Nanobody Mutations Against a Bacterial ArsR Family Transcriptional Regulator

The nanobody covers a surface of this ArsR family regulator where arginine-rich helices meet a pair of strands and the proline-rich loop between them. All structures and binding effects described here are computed predictions rather than measurements.

Target sequence: MSKQRPSEICNVVATIRVIAGKWKPLILWHLFSGTRRFGELRRLMPEVTEKMLVQQLRELEADELVRREVYPQVPPKVEYSLTDHGRTIRPVLNQMSRWGQAQIERTGETHEGSEESVETVGARPRRKQAAR

Starting nanobody: QWQLVESGGGLVQAGGSLRLSCTASGFTFSIFPNGWYRQTAGNEREWVAFIDPLGTTYYADSVKGRFTISRDNAKNTVYLQMNSLKPEDTAVYYCATFDDSGESYEDIKTYWGQGTPVTVSS

Predicted complex (target, then binder):
Amino acid sequence: MSKQRPSEICNVVATIRVIAGKWKPLILWHLFSGTRRFGELRRLMPEVTEKMLVQQLRELEADELVRREVYPQVPPKVEYSLTDHGRTIRPVLNQMSRWGQAQIERTGETHEGSEESVETVGARPRRKQAAR
Amino acid sequence: QWQLVESGGGLVQAGGSLRLSCTASGFTFSIFPNGWYRQTAGNEREWVAFIDPLGTTYYADSVKGRFTISRDNAKNTVYLQMNSLKPEDTAVYYCATFDDSGESYEDIKTYWGQGTPVTVSS
């Protein structure tokens, strides 16, 4: 205890600071399969507002996880992809997915049990269990 | 239906300035890439400036430092401020937007305005 450490940073907190947010893990997940255009990301994540998608992409780019490339042609190609650094987060996301699956199984809740999704879909007399 | 309406073109002396405007109707401009292109007689349309949904701007080398693209999302309008104009900038200027939401590059739909002529006299 007499020797002072140079610095203490919770490694988990450092990860959270980079990927925190409802949509950042999902954006990164879609980019693992390849390069995406903004309109394509919007289509893949229709529940995300345009303002939120813009904000999340700016933050991922600022953290150097996502790269944007522009090819000024007709039509122009504006593409988002993972940087080399961004690709290194895949094992983290894979483990989050595995843990999440086990958590869903433990609680007995289906992934699609969102009550907002059910009420948005149609005239449901009251909140229903995920059964359709 | 989607429409793009340009304005602000005209005749100006070399060294002068013009501001072009492009207002979209029927859709939200800011969710698509948008830009300005220009065309002289007998040539293909040439890229001038581009703004993406994140608000990042890009310029052709021939106009860099003289032209500025901007977007006012509340007015659904894209602008091109053209300064230090040269006779070589004489062209018909077109506003364009590109619906890039499809699965592939080949599915991108391009929407053009009708063009606004700019003449820079020497």
């Amino acid at each position: 205890m007499s020797k002072q450490r140079p610095s203490e940073i919770c490694n988990v907190v450092a990860t959270i600071r980079v990927i925190a947010g409802k949509w950042k893990p999902l954006i990164l997940w879609h980019l693992f399969s390849g390069t995406r255009r903004f309109g394509e990301l919007r289509r893949l994540m229709p529940e995300v507002t345009e303002k939120m998608l813009v904000q999340q992409l700016r933050e991922l780019e600022a953290d150097e996880l996502v790269r944007r490339e522009v090819y000024p042609q007709v039509p122009p190609k504006v593409e988002y992809s993972l940087t080399d650094h961004g690709r290194t987060i895949r094992p983290v996301l894979n483990q989050m997915s595995r843990w999440g699956q086990a958590q869903i199984e433990r609680t007995g809740e289906t992934h699609e049990g969102s009550e907002e999704s059910v009420e948005t879909v149609g005239a449901r007399p009251r909140r229903k269990q995920a059964a359709r | 239906q989607w429409q793009l309406v340009e304005s602000g073109g005209g005749l100006v002396q070399a060294g002068g300035s013009l501001r072009l405007s492009c207002t979209a109707s029927g859709f939200t401009f800011s969710i698509f890439p948008n830009g300005w292109y220009r065309q002289t007689a007998g040539n293909e349309r040439e890229w001038v400036a581009f703004i993406d949904p994140l608000g990042t701007t890009y310029y052709a080398d021939s106009v860099k430092g003289r032209f500025t693209i901007s977007r006012d999302n509340a007015k659904n309008t894209v602008y091109l401020q053209m300064n230090s104009l040269k006779p070589e900038d004489t062209a018909v200027y077109y506003c364009a937007t590109f619906d890039d939401s499809g699965e592939s590059y080949e599915d991108i739909k391009t929407y053009w305005g009708q063009g606004t002529p700019v003449t820079v006299s020497s």

Each variant is compared with the parent sequence, meaning the best design so far. Mutations are always in the binder, and target residues are labelled as such.

1. Problem: Pro33 in CDR1 has no steady target contact. What does p.Pro33Met do? Solution: It is predicted to be helpful and is kept. Met33 reaches target Pro76, probably adding useful nonpolar contact. Binder Asp100 trades two hydrogen bonds for a salt bridge with target Arg37.

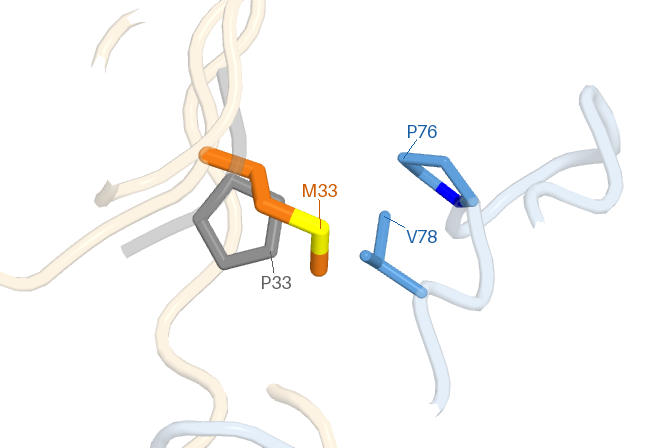
The p.Pro33Met site with target Pro76 and Val78, showing the old side chain in gray, the new in orange and target residues in blue. Here and below, any dashes link polar atoms that lie close in one sampled model; the discussion ignores those that don't recur across predictions.

2. Problem: In CDR3, Gly102 grazes target Arg37 and Arg43, and Ser104 grazes that same Arg37. How does p.Gly102Pro + p.Ser104Asn fare? Solution: The pair is expected to enhance affinity and carries forward. Pro102 makes a backbone hydrogen bond to target Arg37, while binder Asp100 reverses its earlier trade. Proline may steady the loop, though neither mutation is tested alone.

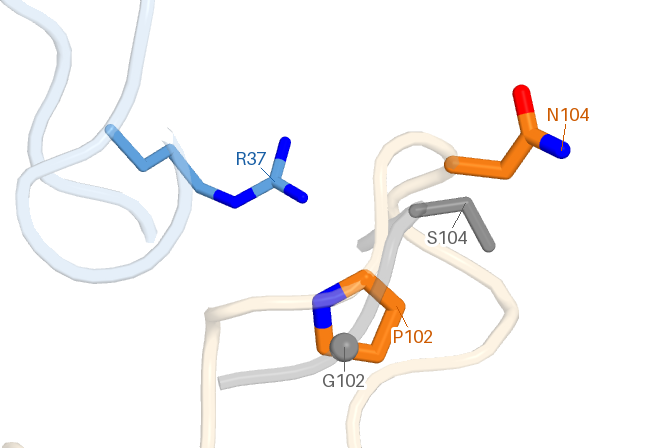
Mutations p.Gly102Pro + p.Ser104Asn beside target Arg37.

3. Problem: Tyr58 in CDR2 hydrogen-bonds to target Arg68 and rests on target Val70. What follows from p.Tyr58Trp? Solution: The mutation is predicted to be harmful, so the parent sequence stays. Trp58 touches target Val70 and Val78 but lacks the hydrogen bond, which may matter more than the added surface.

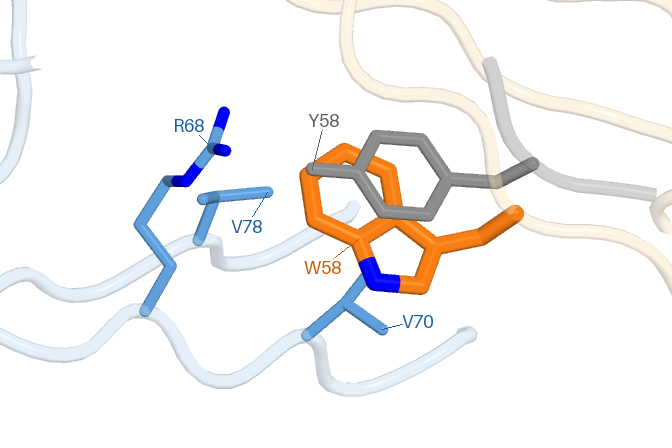
Mutation p.Tyr58Trp with target Arg68, Val70 and Val78.

4. Problem: CDR2 Pro53 touches target Phe38. In CDR3, Glu103 has a backbone hydrogen bond to target Arg37, and Thr110 skims target Pro75. What about p.Pro53Val + p.Glu103Pro + p.Thr110Ser? Solution: Enhanced affinity is expected, and all three are kept. Those contacts persist, Pro103 adds contact with target Arg43, and target Arg37 gains a salt bridge from binder Asp100 and packing from binder Tyr105. A better-seated CDR3 may outweigh a few contacts lost elsewhere, but no single mutation can be credited.

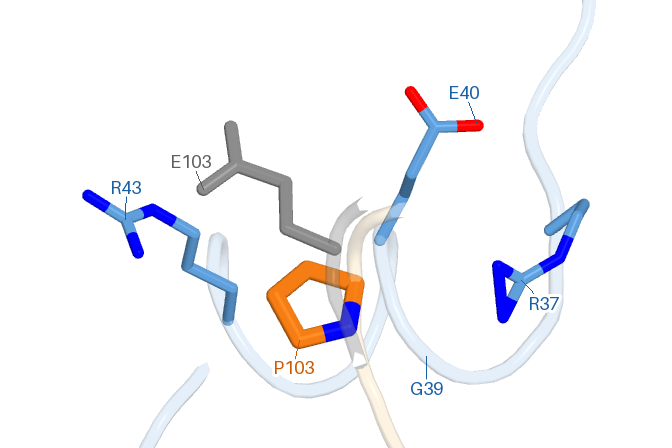
Mutation p.Glu103Pro with target Arg37 and Arg43, the old binder overlaid on the new pose.

5. Problem: Tyr58 now contacts only target Val70. What does p.Tyr58Trp do in this background? Solution: It is predicted to be harmless but no better, and is not kept. Trp58 also rests on target Val70. Unlike in variant 3, there is no hydrogen bond to lose, which may explain the difference.

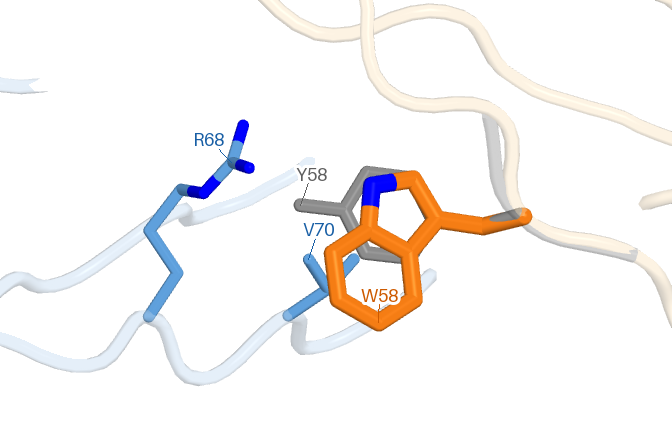
Mutation p.Tyr58Trp with target Arg68 and Val70.

6. Problem: Ser110 in CDR3 only brushes target Pro75. How does p.Ser110Phe compare? Solution: It is expected to reduce affinity and is dropped. Phe110 lies against target Pro75, so the contacts do not explain the loss.

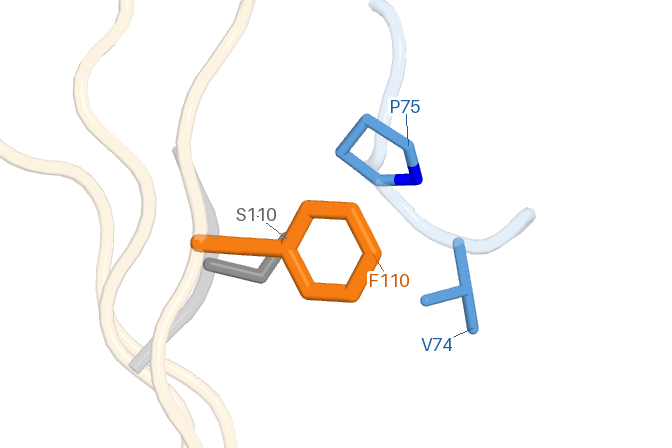
Mutation p.Ser110Phe near target Val74 and Pro75.

7. Problem: In CDR3, Phe98 covers target Pro75 and Pro76, and Ser101 grazes target Gly39 and Glu50. Tyr105 lies against target Arg37, Gln73, Pro75 and Lys77, hydrogen-bonding to that glutamine and the proline's backbone. What does p.Phe98Tyr + p.Ser101Gln + p.Tyr105Gln do? Solution: The set is predicted to be very harmful and is discarded. Tyr98 keeps both prolines, and Gln101 hydrogen-bonds to target Arg42 and Glu50. Gln105 bonds to the target loop's backbone but packs only against target Lys77, suggesting that polar bonds do not replace the ring's broad contact.

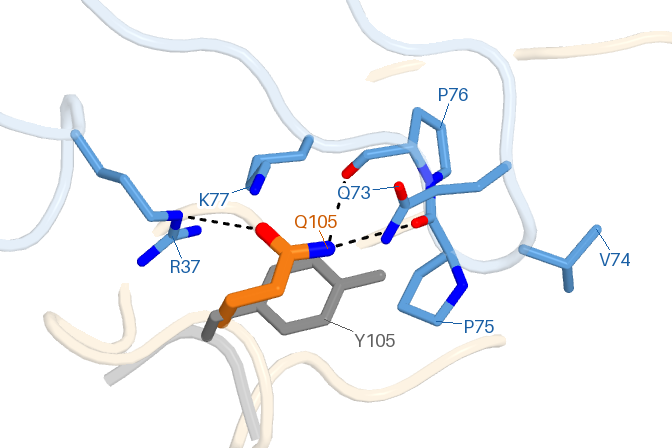
Mutation p.Tyr105Gln with target Arg37 and Gln73 through Lys77.

8. Problem: CDR1 Ser30 has no steady contact, Tyr58 touches target Val70, and CDR3 Asp100 forms a salt bridge with target Arg37. What comes of p.Ser30Thr + p.Tyr58Phe + p.Asp100Ile? Solution: Reduced affinity is expected, and the parent sequence stands. Thr30 grazes target Glu50, Phe58 retains target Val70, and Ile100 meets target Phe38. Target Arg37 loses the salt bridge and its contacts with binder Pro102 and Ile108, a plausible cause.

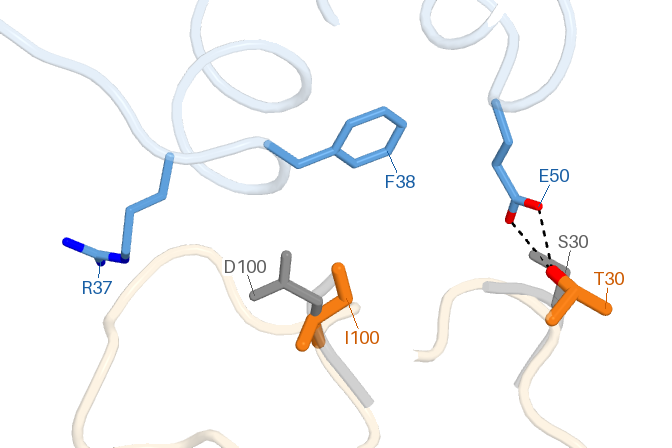
Mutations p.Ser30Thr + p.Asp100Ile with target Arg37, Phe38 and Glu50.

9. Problem: CDR1 Ile31 touches target Glu50, Met33 touches target Pro76, and Phe98 covers target Pro75 and Pro76. How does p.Ile31Asn + p.Met33Asp + p.Phe98Val fare? Solution: It is predicted to be strongly harmful and is dropped. The binder cannot be placed reliably, so its new contacts are unknown. A charge and a smaller side chain may suit the nonpolar prolines poorly.

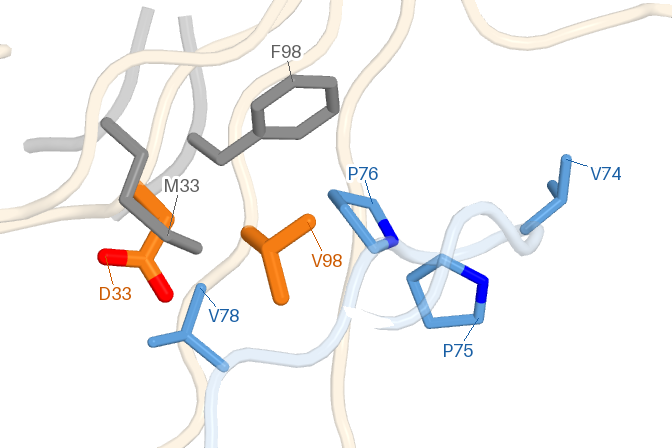
Mutations p.Met33Asp + p.Phe98Val with target Pro75, Pro76 and Val78.

10. Problem: In CDR2, Phe50 contacts target Val70, Pro76 and Val78, Asp52 pairs with target Arg68, and Gly55 skims target Arg58. What about p.Phe50Tyr + p.Asp52Glu + p.Gly55Ser? Solution: This variant is expected to reduce affinity sharply and is set aside. Glu52 keeps the salt bridge, and Ser55 stays marginal. Tyr50 leaves target Val78, reaching target Pro72 and hydrogen-bonding to the backbone of target Gln73. Three larger residues may disturb a close fit.

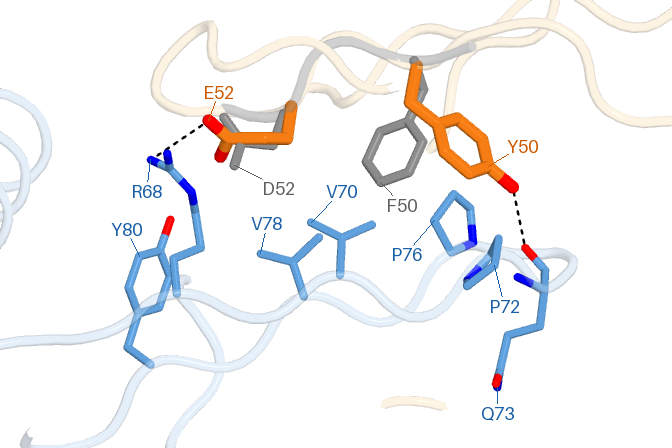
Mutations p.Phe50Tyr + p.Asp52Glu with target Arg68, Val70, Pro72, Gln73 and Val78.

11. Problem: Ile31 touches target Glu50, Pro103 engages target Arg37 and Arg43, Tyr105 spans target Arg37 and the proline-rich loop, and Ser110 brushes target Pro75. What follows from p.Ile31Asn + p.Pro103Glu + p.Tyr105Met + p.Ser110Trp? Solution: A large loss of affinity is predicted, and none is kept. No dependable binding arrangement emerges, so contacts cannot identify the cause.

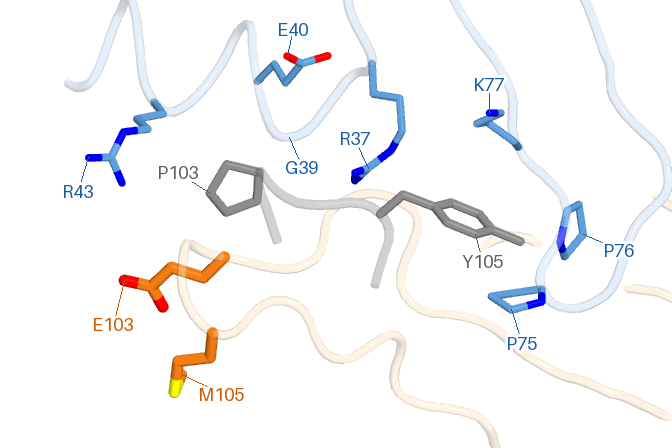
Mutations p.Pro103Glu + p.Tyr105Met with target Arg37, Arg43 and Pro75, the variant overlaid on the earlier pose.

12. Problem: Ile31 meets target Glu50, while Phe98 and Tyr105 lie on the target's proline-rich loop. What does p.Ile31Leu + p.Phe98Ile + p.Tyr105Leu do? Solution: It is predicted to be very harmful, leaving the parent sequence in place. The binder's position is again uncertain. All three replacements are nonpolar, hinting that side-chain shape matters as well as hydrophobicity.

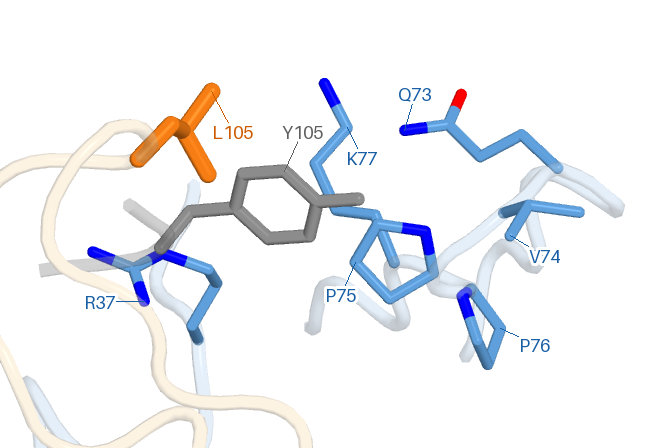
Mutation p.Tyr105Leu with target Arg37 and Gln73 through Lys77.

13. Problem: Ser30 lacks a steady partner, Val53 touches target Phe38, and Tyr58 touches target Val70. How does p.Ser30Thr + p.Val53Leu + p.Tyr58Arg compare? Solution: The combination is expected to reduce affinity and is dropped. Partners at these positions are unchanged and offer no explanation, although Arg58 in the binder might be repelled by nearby target arginines.

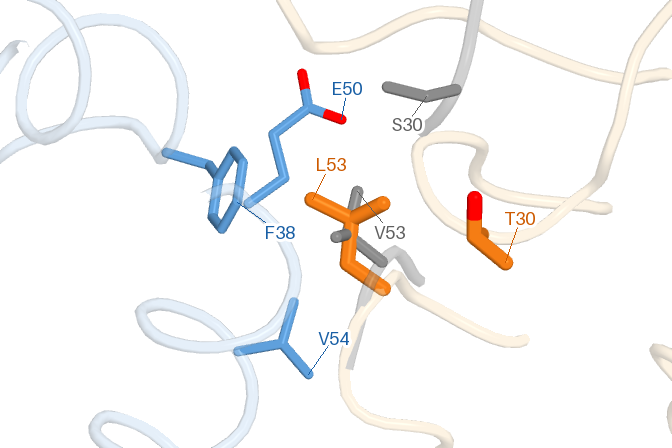
Mutations p.Ser30Thr + p.Val53Leu with target Phe38, Glu50 and Val54.

14. Problem: CDR1 Phe29 makes no steady target contact, and CDR3 Ile108 touches target Arg37 and Pro75. What comes of p.Phe29Leu + p.Ile108Val? Solution: The pair is predicted to be strongly harmful and is discarded. The shorter Val108 keeps target Pro75 but loses target Arg37. Leu29 also stays off the target, though it might support CDR1 less well. Either mutation could be responsible.

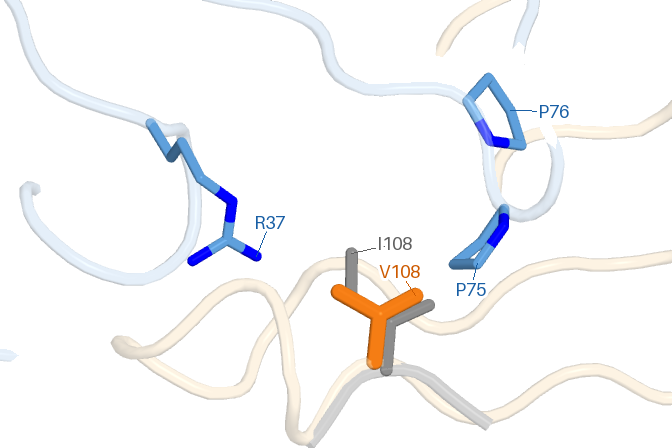
Mutation p.Ile108Val with target Arg37, Pro75 and Pro76.

15. Problem: In CDR2, Thr56 touches and hydrogen-bonds to target Arg68, and Tyr58 rests on target Val70. Thr57 and CDR3 Asp107 have no steady contacts. How does p.Thr56Asp + p.Thr57Pro + p.Tyr58Trp + p.Asp107Asn fare? Solution: It is expected to enhance affinity and becomes the parent sequence. Asp56 forms salt bridges with target Arg58, Arg68 and Arg132, probably outweighing repulsion from nearby target Glu61. Trp58 contacts target Arg68, Val70 and Arg132, Pro57 grazes the last of these, and Asn107 stays clear. Since Trp58 alone is neutral in variant 5, the gain seems to need at least one of its companions.

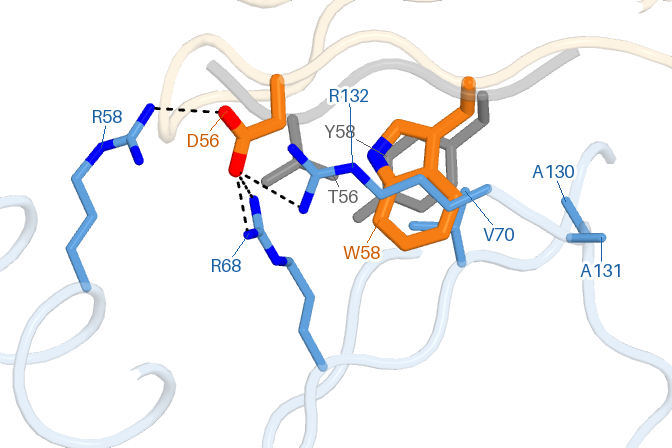
Mutations p.Thr56Asp + p.Tyr58Trp with target Arg58, Arg68, Val70 and Arg132.

16. Problem: Val53 touches target Phe38, Asp56 bridges three target arginines, Pro102 bonds to target Arg37, and Tyr105 spans that arginine and the proline-rich loop. What about p.Val53Ile + p.Asp56Glu + p.Pro102Ser + p.Tyr105Gln? Solution: Greatly reduced affinity is expected, so none carries forward. Ile53 and Ser102 keep their partners, but Glu56 bridges only target Arg68. Gln105 makes hydrogen bonds yet loses packing against target Gln73 and Pro75, and binder Leu54 leaves target Phe38. These losses probably add up.

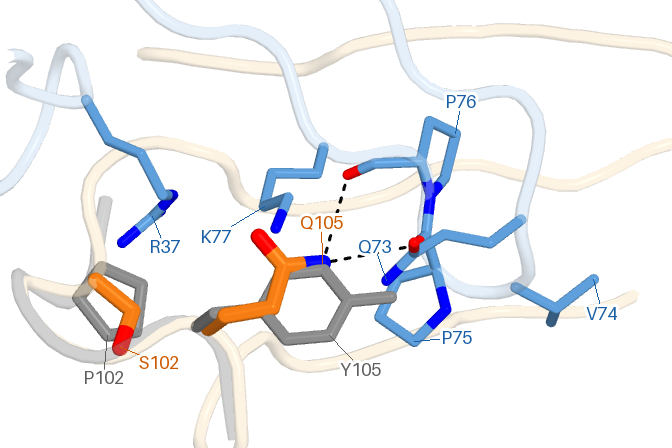
Mutations p.Pro102Ser + p.Tyr105Gln with target Arg37 and Gln73 through Lys77.

The best design is variant 15, which also carries the mutations of variants 1, 2 and 4. It is predicted to be far better than the start, with a confidently modelled interface.

Final nanobody: QWQLVESGGGLVQAGGSLRLSCTASGFTFSIFMNGWYRQTAGNEREWVAFIDVLGDPWYADSVKGRFTISRDNAKNTVYLQMNSLKPEDTAVYYCATFDDSPPNYENIKSYWGQGTPVTVSS

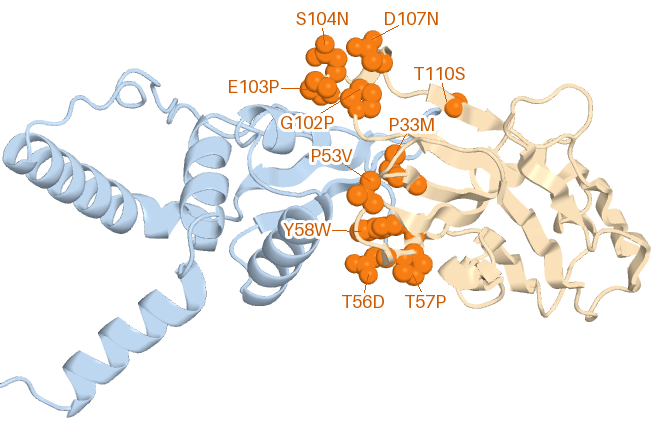
The final complex, with the target pale blue, the binder pale orange and side chains that differ from the start as orange spheres.

The predictions favor a binder that meets this target's arginines with acids and its prolines and valines with nonpolar surface. In CDR2, that means short acidic side chains at 52 and 56 near target Arg68, aromatic Phe50 and Trp58 over target Val70, and aliphatic Val53 and Leu54 against target Phe38. Met33 in CDR1 is preferred to proline. In CDR3, the rings of Phe98 and Tyr105 cover the proline-rich loop, while Asp100, Ile108 and the backbone at Pro102 and Pro103 hold target Arg37.

The predictions disfavor phenylalanine at binder position 110. On the less certain evidence of combined mutations, they also argue against removing the rings at 98 and 105, lengthening the acids at 52 and 56, placing a positive charge at 58, and giving up contacts with target Arg37.